Substitutions in a minibinder against a DUF3168 domain-containing protein

The target is a DUF3168 domain-containing protein from Pseudomonadota.

Target sequence: MTAKLIQNFADELVSTLPTVTVRPALGKDYSLPAAIYSVRNGLRQLYYKDSWGLRTTEFTVTIYSKKYSELQELKGLVVAKFQGLNGSLGDSSISKITITNILDGYDDSLETIHRTTITLNVLD

Starting binder sequence: SNYLPMSEEEEDELIIILANILFLQKRGKSVESDPDMRELLEMLRDFIRKFGYEQIMKVIRENFDPEEVEKLKKFMKEYLGQ

The two are predicted to dock like this:
Amino acid sequence: MTAKLIQNFADELVSTLPTVTVRPALGKDYSLPAAIYSVRNGLRQLYYKDSWGLRTTEFTVTIYSKKYSELQELKGLVVAKFQGLNGSLGDSSISKITITNILDGYDDSLETIHRTTITLNVLD
Amino acid sequence: SNYLPMSEEEEDELIIILANILFLQKRGKSVESDPDMRELLEMLRDFIRKFGYEQIMKVIRENFDPEEVEKLKKFMKEYLGQ
């Protein structure tokens, strides 16, 4: 179940950003623009005293671009796709996706690279 | 008497590693061509050393579709000696 959700999320991210390098958040040398994702299962015990059926999976998507305007466009596409999504993600059943945080910034040094980090909770 | 059982948290970490391997394979990436695949391979190798192949296969069979199970078995045979 969690494995299918992860793969469906990554596939949907690829579909949402077809011109962007989409990768798990493991490496360093990506062609820009890039979107990297990471995954963490939620802590069900923190929300419930008993076992119940719903699980929260946290995804973090970080988008990098050399251009601020491109980054804002890509951010907008991810927000439009995922905020409030309910019912299904690919062939996974889900209750709801909620974007819980968006943090814009930039990485330093030789060339300015703009960054946005989007945190999403998937309740399934 | 060789291996400790995986915790629920360790099982979740393994599932994420395996799902990322499958995703990158779908995108045409290989251990030979992709540094992220090499990192995932090393993480999987460490799990097998720590928990034993039988426990890894139990998690795989329980959490992945039969086609995915076969892809993961082939991956481990090719790069990890099984």

All structures and binding effects described here come from computation, not experiment.

1. With N20H, predicted affinity is lower than for the starting design. In the binder's first helix, Asn20 rests against target Pro24 and hydrogen-bonds to Tyr37. Histidine keeps both interactions, but the binder shifts, gaining some contacts and losing those to target Ala3 and Asn41. The ring may be too bulky here. The starting design remains the incumbent, the best so far and the basis for the next substitution.

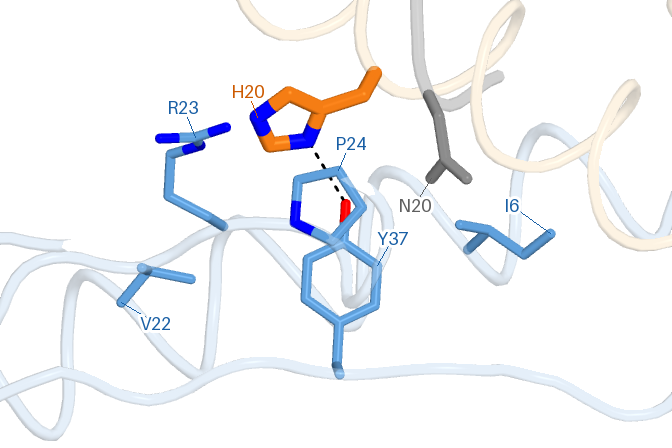
N20H with target Pro24 and Tyr37, showing the old side chain in gray, the new one in orange and target residues in blue. Throughout, dashed lines are the polar contacts of just the one model drawn; the text counts only contacts that most of the models share.

2. K29M is predicted to bind more tightly. Lys29, in a binder loop, holds a positive charge close to target Arg23, whereas neutral methionine only grazes that residue. Relief of repulsion is the likely benefit, although contacts also rearrange elsewhere. This design becomes the incumbent.

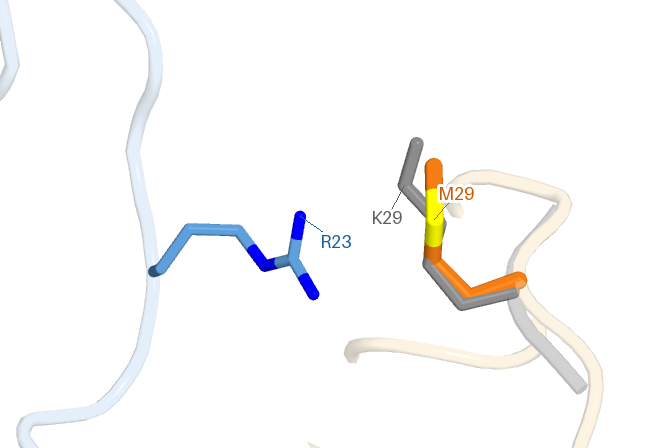
K29M with target Arg23.

3. With L24E, predicted affinity falls sharply. Leu24 of the binder's first helix lies against target Arg23 and Pro24. The variant cannot be placed reliably on the target, so its contacts are unknown, but the site seems to need nonpolar surface despite the nearby positive charge. Leucine stays.

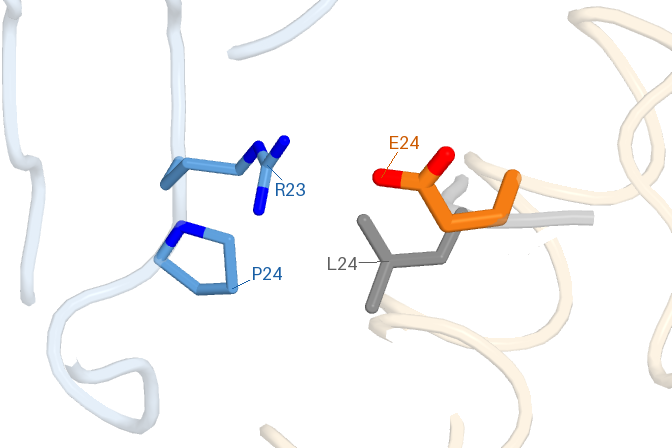
L24E with target Arg23 and Pro24.

4. L22Y is computed to be unfavorable. Leu22, also in the first helix, sits against target Gln7, which tyrosine hardly reaches despite its size. The rigid ring may fit this spot less well, and the incumbent is kept.

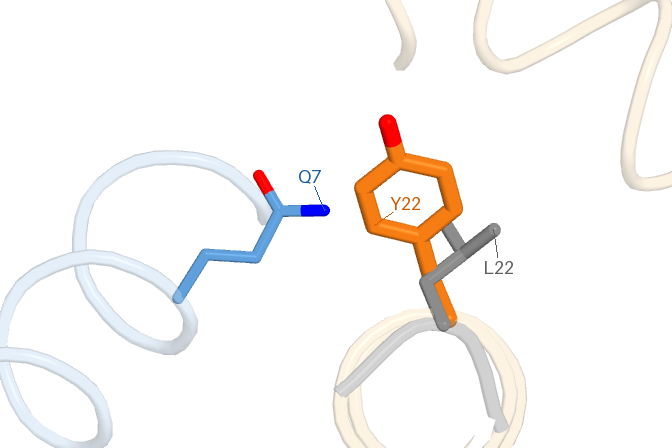
L22Y with target Gln7.

5. E8V+D65Y is predicted to bind much more weakly. Binder Glu8 in the first helix and Asp65 in a loop form salt bridges with target Arg44 and Lys4, respectively. Valine makes no lasting contact, and tyrosine lies against Lys4 without complementing its charge. The lost ion pairs probably explain the decline, though their shares cannot be separated. Both acids stay.

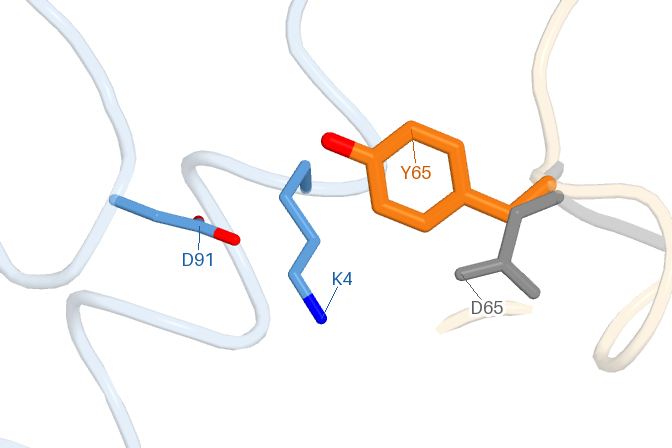
D65Y with target Lys4 and Asp91.

6. D12I leaves predicted affinity essentially unchanged. In the incumbent's first helix, Asp12 touches target Met1 and forms a salt bridge with Arg44; isoleucine contacts target Met1 and Asn41. New packing may roughly offset the lost ion pair. The incumbent stands.

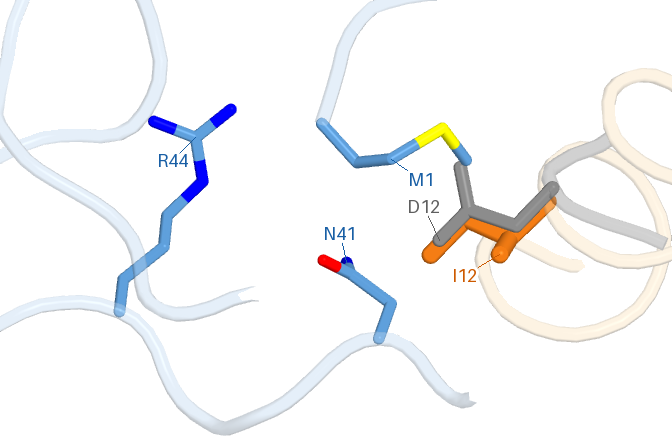
D12I with target Met1, Asn41 and Arg44.

7. With N20F+R27V, the modelled interface deteriorates greatly. Phenylalanine meets target Pro24 and Tyr37 but cannot reproduce the asparagine's hydrogen bond to Tyr37. Farther along the same binder helix, Arg27 reaches target Val14, while the shorter valine has no stable partner. Either loss could matter, and neither substitution is kept.

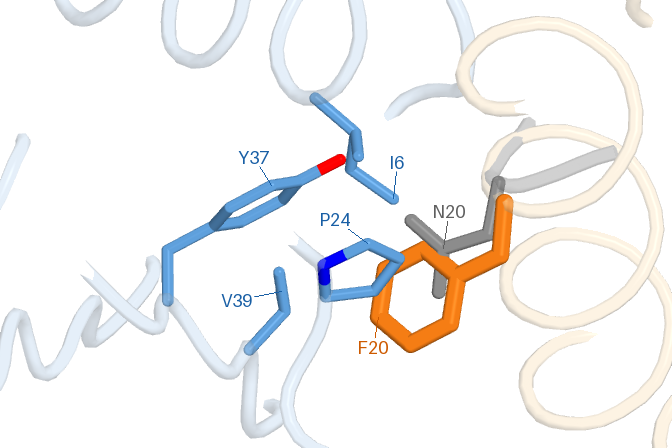
N20F with target Ile6, Pro24, Tyr37 and Val39.

8. For A19V+E68D, predicted affinity rises. Ala19 in the binder's first helix touches only target Ile6, whereas valine spans Ala3, Ile6 and Gln7 on the target helix. In the binder's fourth helix, Asp68 preserves the glutamate's hydrogen bond to target Gln7 but loses its salt bridge with Lys4. Binder Phe23 also gains contact with target Val22 and Pro24, while binder Leu22 loosens from Gln7. Fuller packing by valine is a plausible cause, but neither substitution is tested alone. Both enter the incumbent.

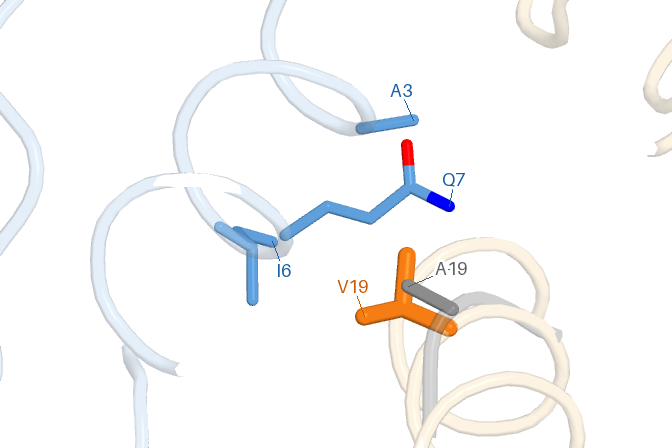
A19V with target Ala3, Ile6 and Gln7.

9. D12T+K26H is predicted to bind more weakly. Binder Asp12 now only brushes target Asn41, and threonine adds packing and a hydrogen bond there. Later in the first helix, however, Lys26 pairs with target Asp11, and histidine holds no persistent contact. Losing that salt bridge may outweigh any gain from threonine. The pair is discarded.

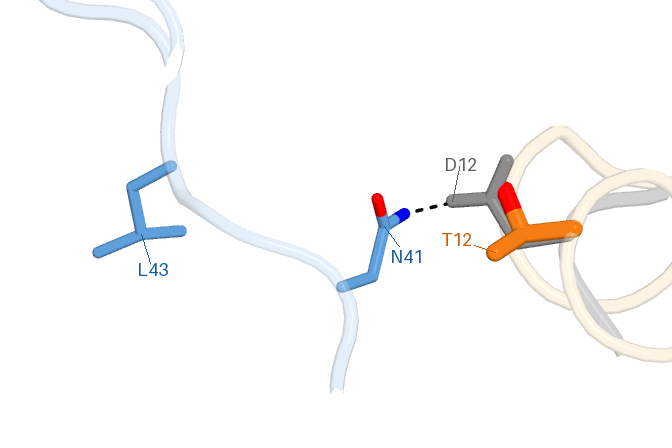
D12T with target Asn41 and Leu43.

10. N20M+N63I is computed to be strongly unfavorable. Methionine keeps contact with target Pro24 and reaches Leu26, but gives up the hydrogen bond to Tyr37. Position 63, in the binder's third helix, merely skims target Met1 and Ala3 with either side chain. Suspicion therefore falls on position 20, without proof. The incumbent is unchanged.

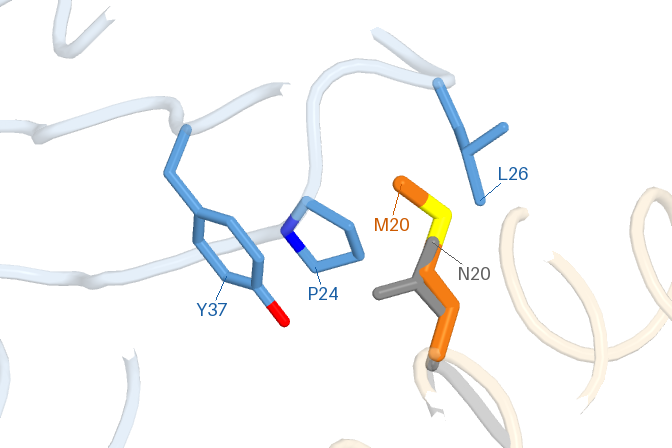
N20M with target Pro24, Leu26 and Tyr37.

11. With L24Q, predicted affinity is far lower. Glutamine retains the leucine's contact with target Pro24 but not with Arg23. Binder Asp34 also loses its salt bridge to Arg23, binder Asp36 its hydrogen bond to target Tyr30, and binder Arg27 its contact with target Val14. Leucine appears to support the surrounding interactions, and it is retained.

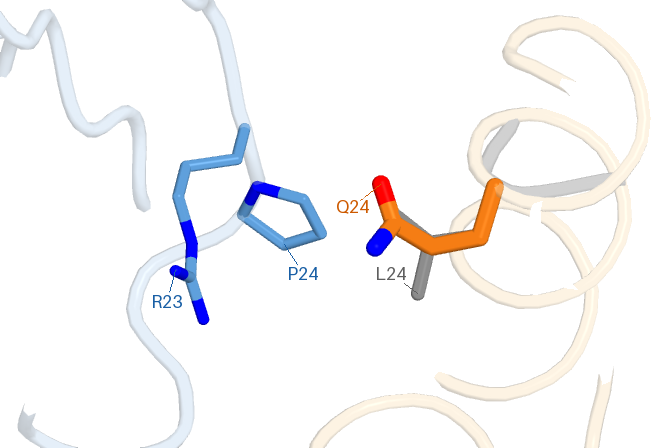
L24Q with target Arg23 and Pro24.

12. L22Y, now made on the incumbent carrying Val19 and Asp68, is predicted to bind far more weakly. Here leucine scarcely meets target Gln7 and tyrosine settles against it, the reverse of design 4. The contacts do not explain the result. Leu22 remains in the binder.

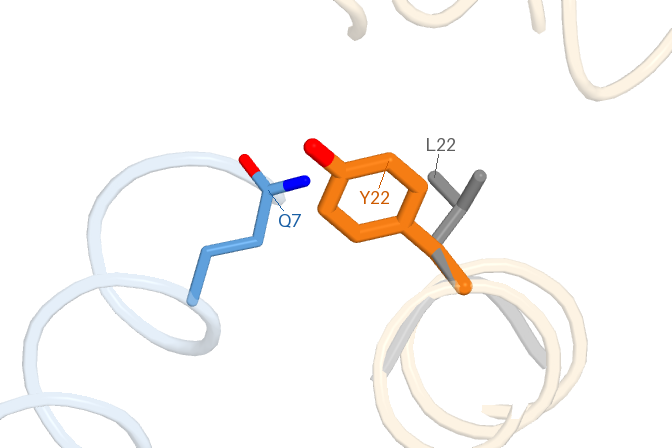
L22Y beside target Gln7.

13. The modelled interface deteriorates with F23H+L40R. Phe23, in the binder's first helix, lies among target Ala10, Val14, Val22, Pro24 and Tyr37. Histidine hydrogen-bonds to Tyr37 and the Val22 backbone but leaves Ala10 and Val14, and binder Asn20 loses its own bond to Tyr37. In the second helix, arginine trades the packing of Leu40 against target Leu26 for glancing contact with Pro24 and Ala25. The new polar interactions apparently fail to repay the losses, though neither substitution can be blamed alone. Both are dropped.

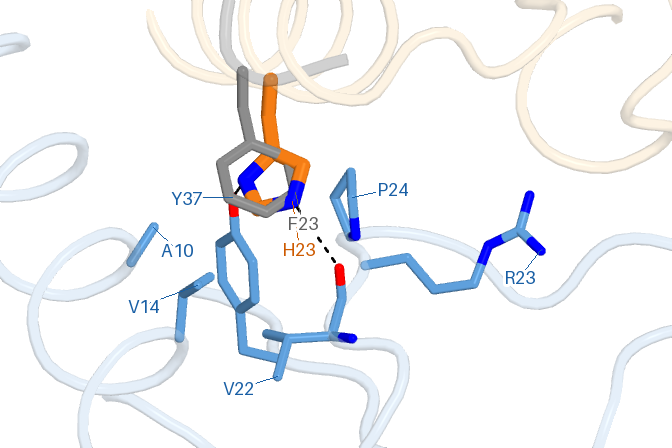
F23H with target Ala10, Val14, Val22, Arg23, Pro24 and Tyr37.

14. With D12F, predicted affinity is higher. Where the binder's aspartate makes only marginal contact with target Asn41, phenylalanine covers target Thr2, Val39, Arg40 and Asn41. Since isoleucine made little difference on an earlier incumbent, the ring's reach and broad face may matter more than hydrophobicity alone. This design takes over as incumbent.

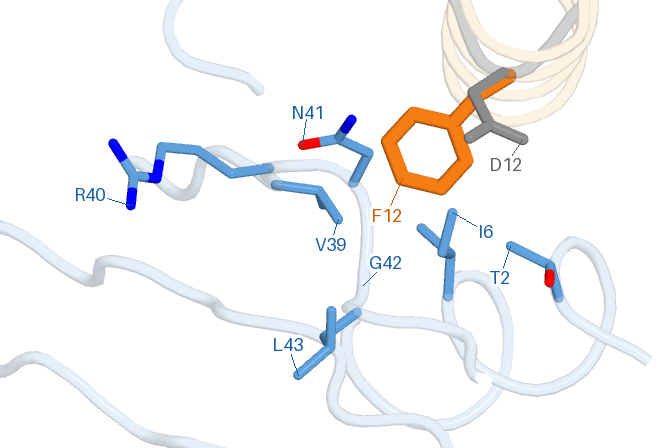
D12F with target Thr2, Val39, Arg40 and Asn41.

15. For L40D+F64R, predicted affinity falls steeply. Binder Leu40 contacts target Leu26, and Phe64, in a binder loop, contacts target Ala3. The variant has no dependable modelled placement, so new contacts cannot be assigned. Charges probably suit these nonpolar partners poorly, at one site or both. The incumbent holds.

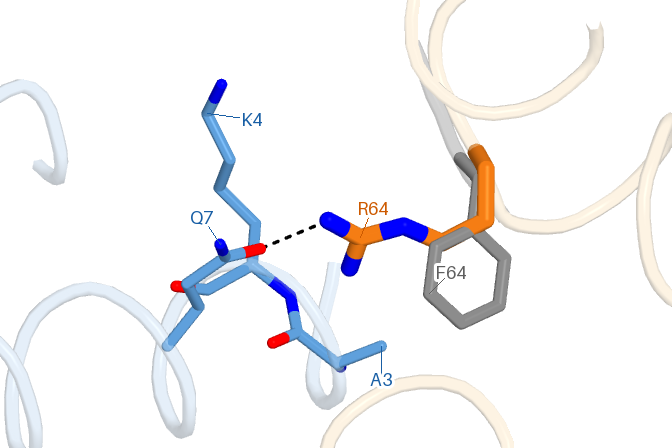
F64R with target Ala3, Lys4 and Gln7.

16. L24A is computed to be highly unfavorable. Alanine does not maintain the leucine's contacts with target Arg23 and Pro24, and binder Asp34 and Asp36 both lose their salt bridges to Arg23. Taken with glutamate and glutamine, this suggests that the position needs both bulk and nonpolar character. Leucine is kept.

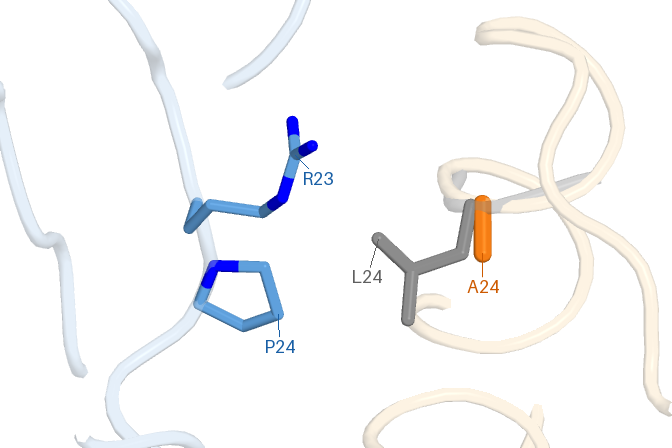
L24A with target Arg23 and Pro24.

The best overall is design 14, which carries D12F+A19V+K29M+E68D. Its interface is modelled with confidence, and it is predicted to bind far more tightly than the starting design.

Final binder sequence: SNYLPMSEEEEFELIIILVNILFLQKRGMSVESDPDMRELLEMLRDFIRKFGYEQIMKVIRENFDPEDVEKLKKFMKEYLGQ

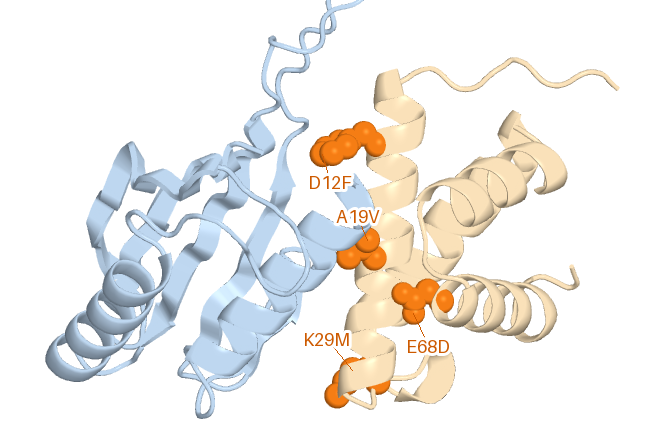
The final complex, with the target in pale blue, the binder in pale orange and side chains that differ from the start as orange spheres.

Against this target, the predictions favor a largely nonpolar face on the binder's first helix: a broad aromatic ring at position 12 beside target Val39 to Asn41, phenylalanine at 23 between the target's helix and strands, and leucine at 24 against target Arg23 and Pro24. Valine at 19 is favored together with aspartate at 68. Position 20 appears to need a compact polar side chain that hydrogen-bonds to target Tyr37, since every design with a larger residue there fares worse.

Around this face, the predictions favor complementary charges: binder Glu8, Lys26 and Asp65 opposite target Arg44, Asp11 and Lys4, and binder Asp34 and Asp36 at target Arg23. They also favor keeping binder positions 40 and 64 nonpolar, although these surrounding preferences rest on paired substitutions or on contacts alone. They argue against a positive charge at binder position 29, tyrosine at 22 and, most consistently, a small, polar or acidic replacement for Leu24.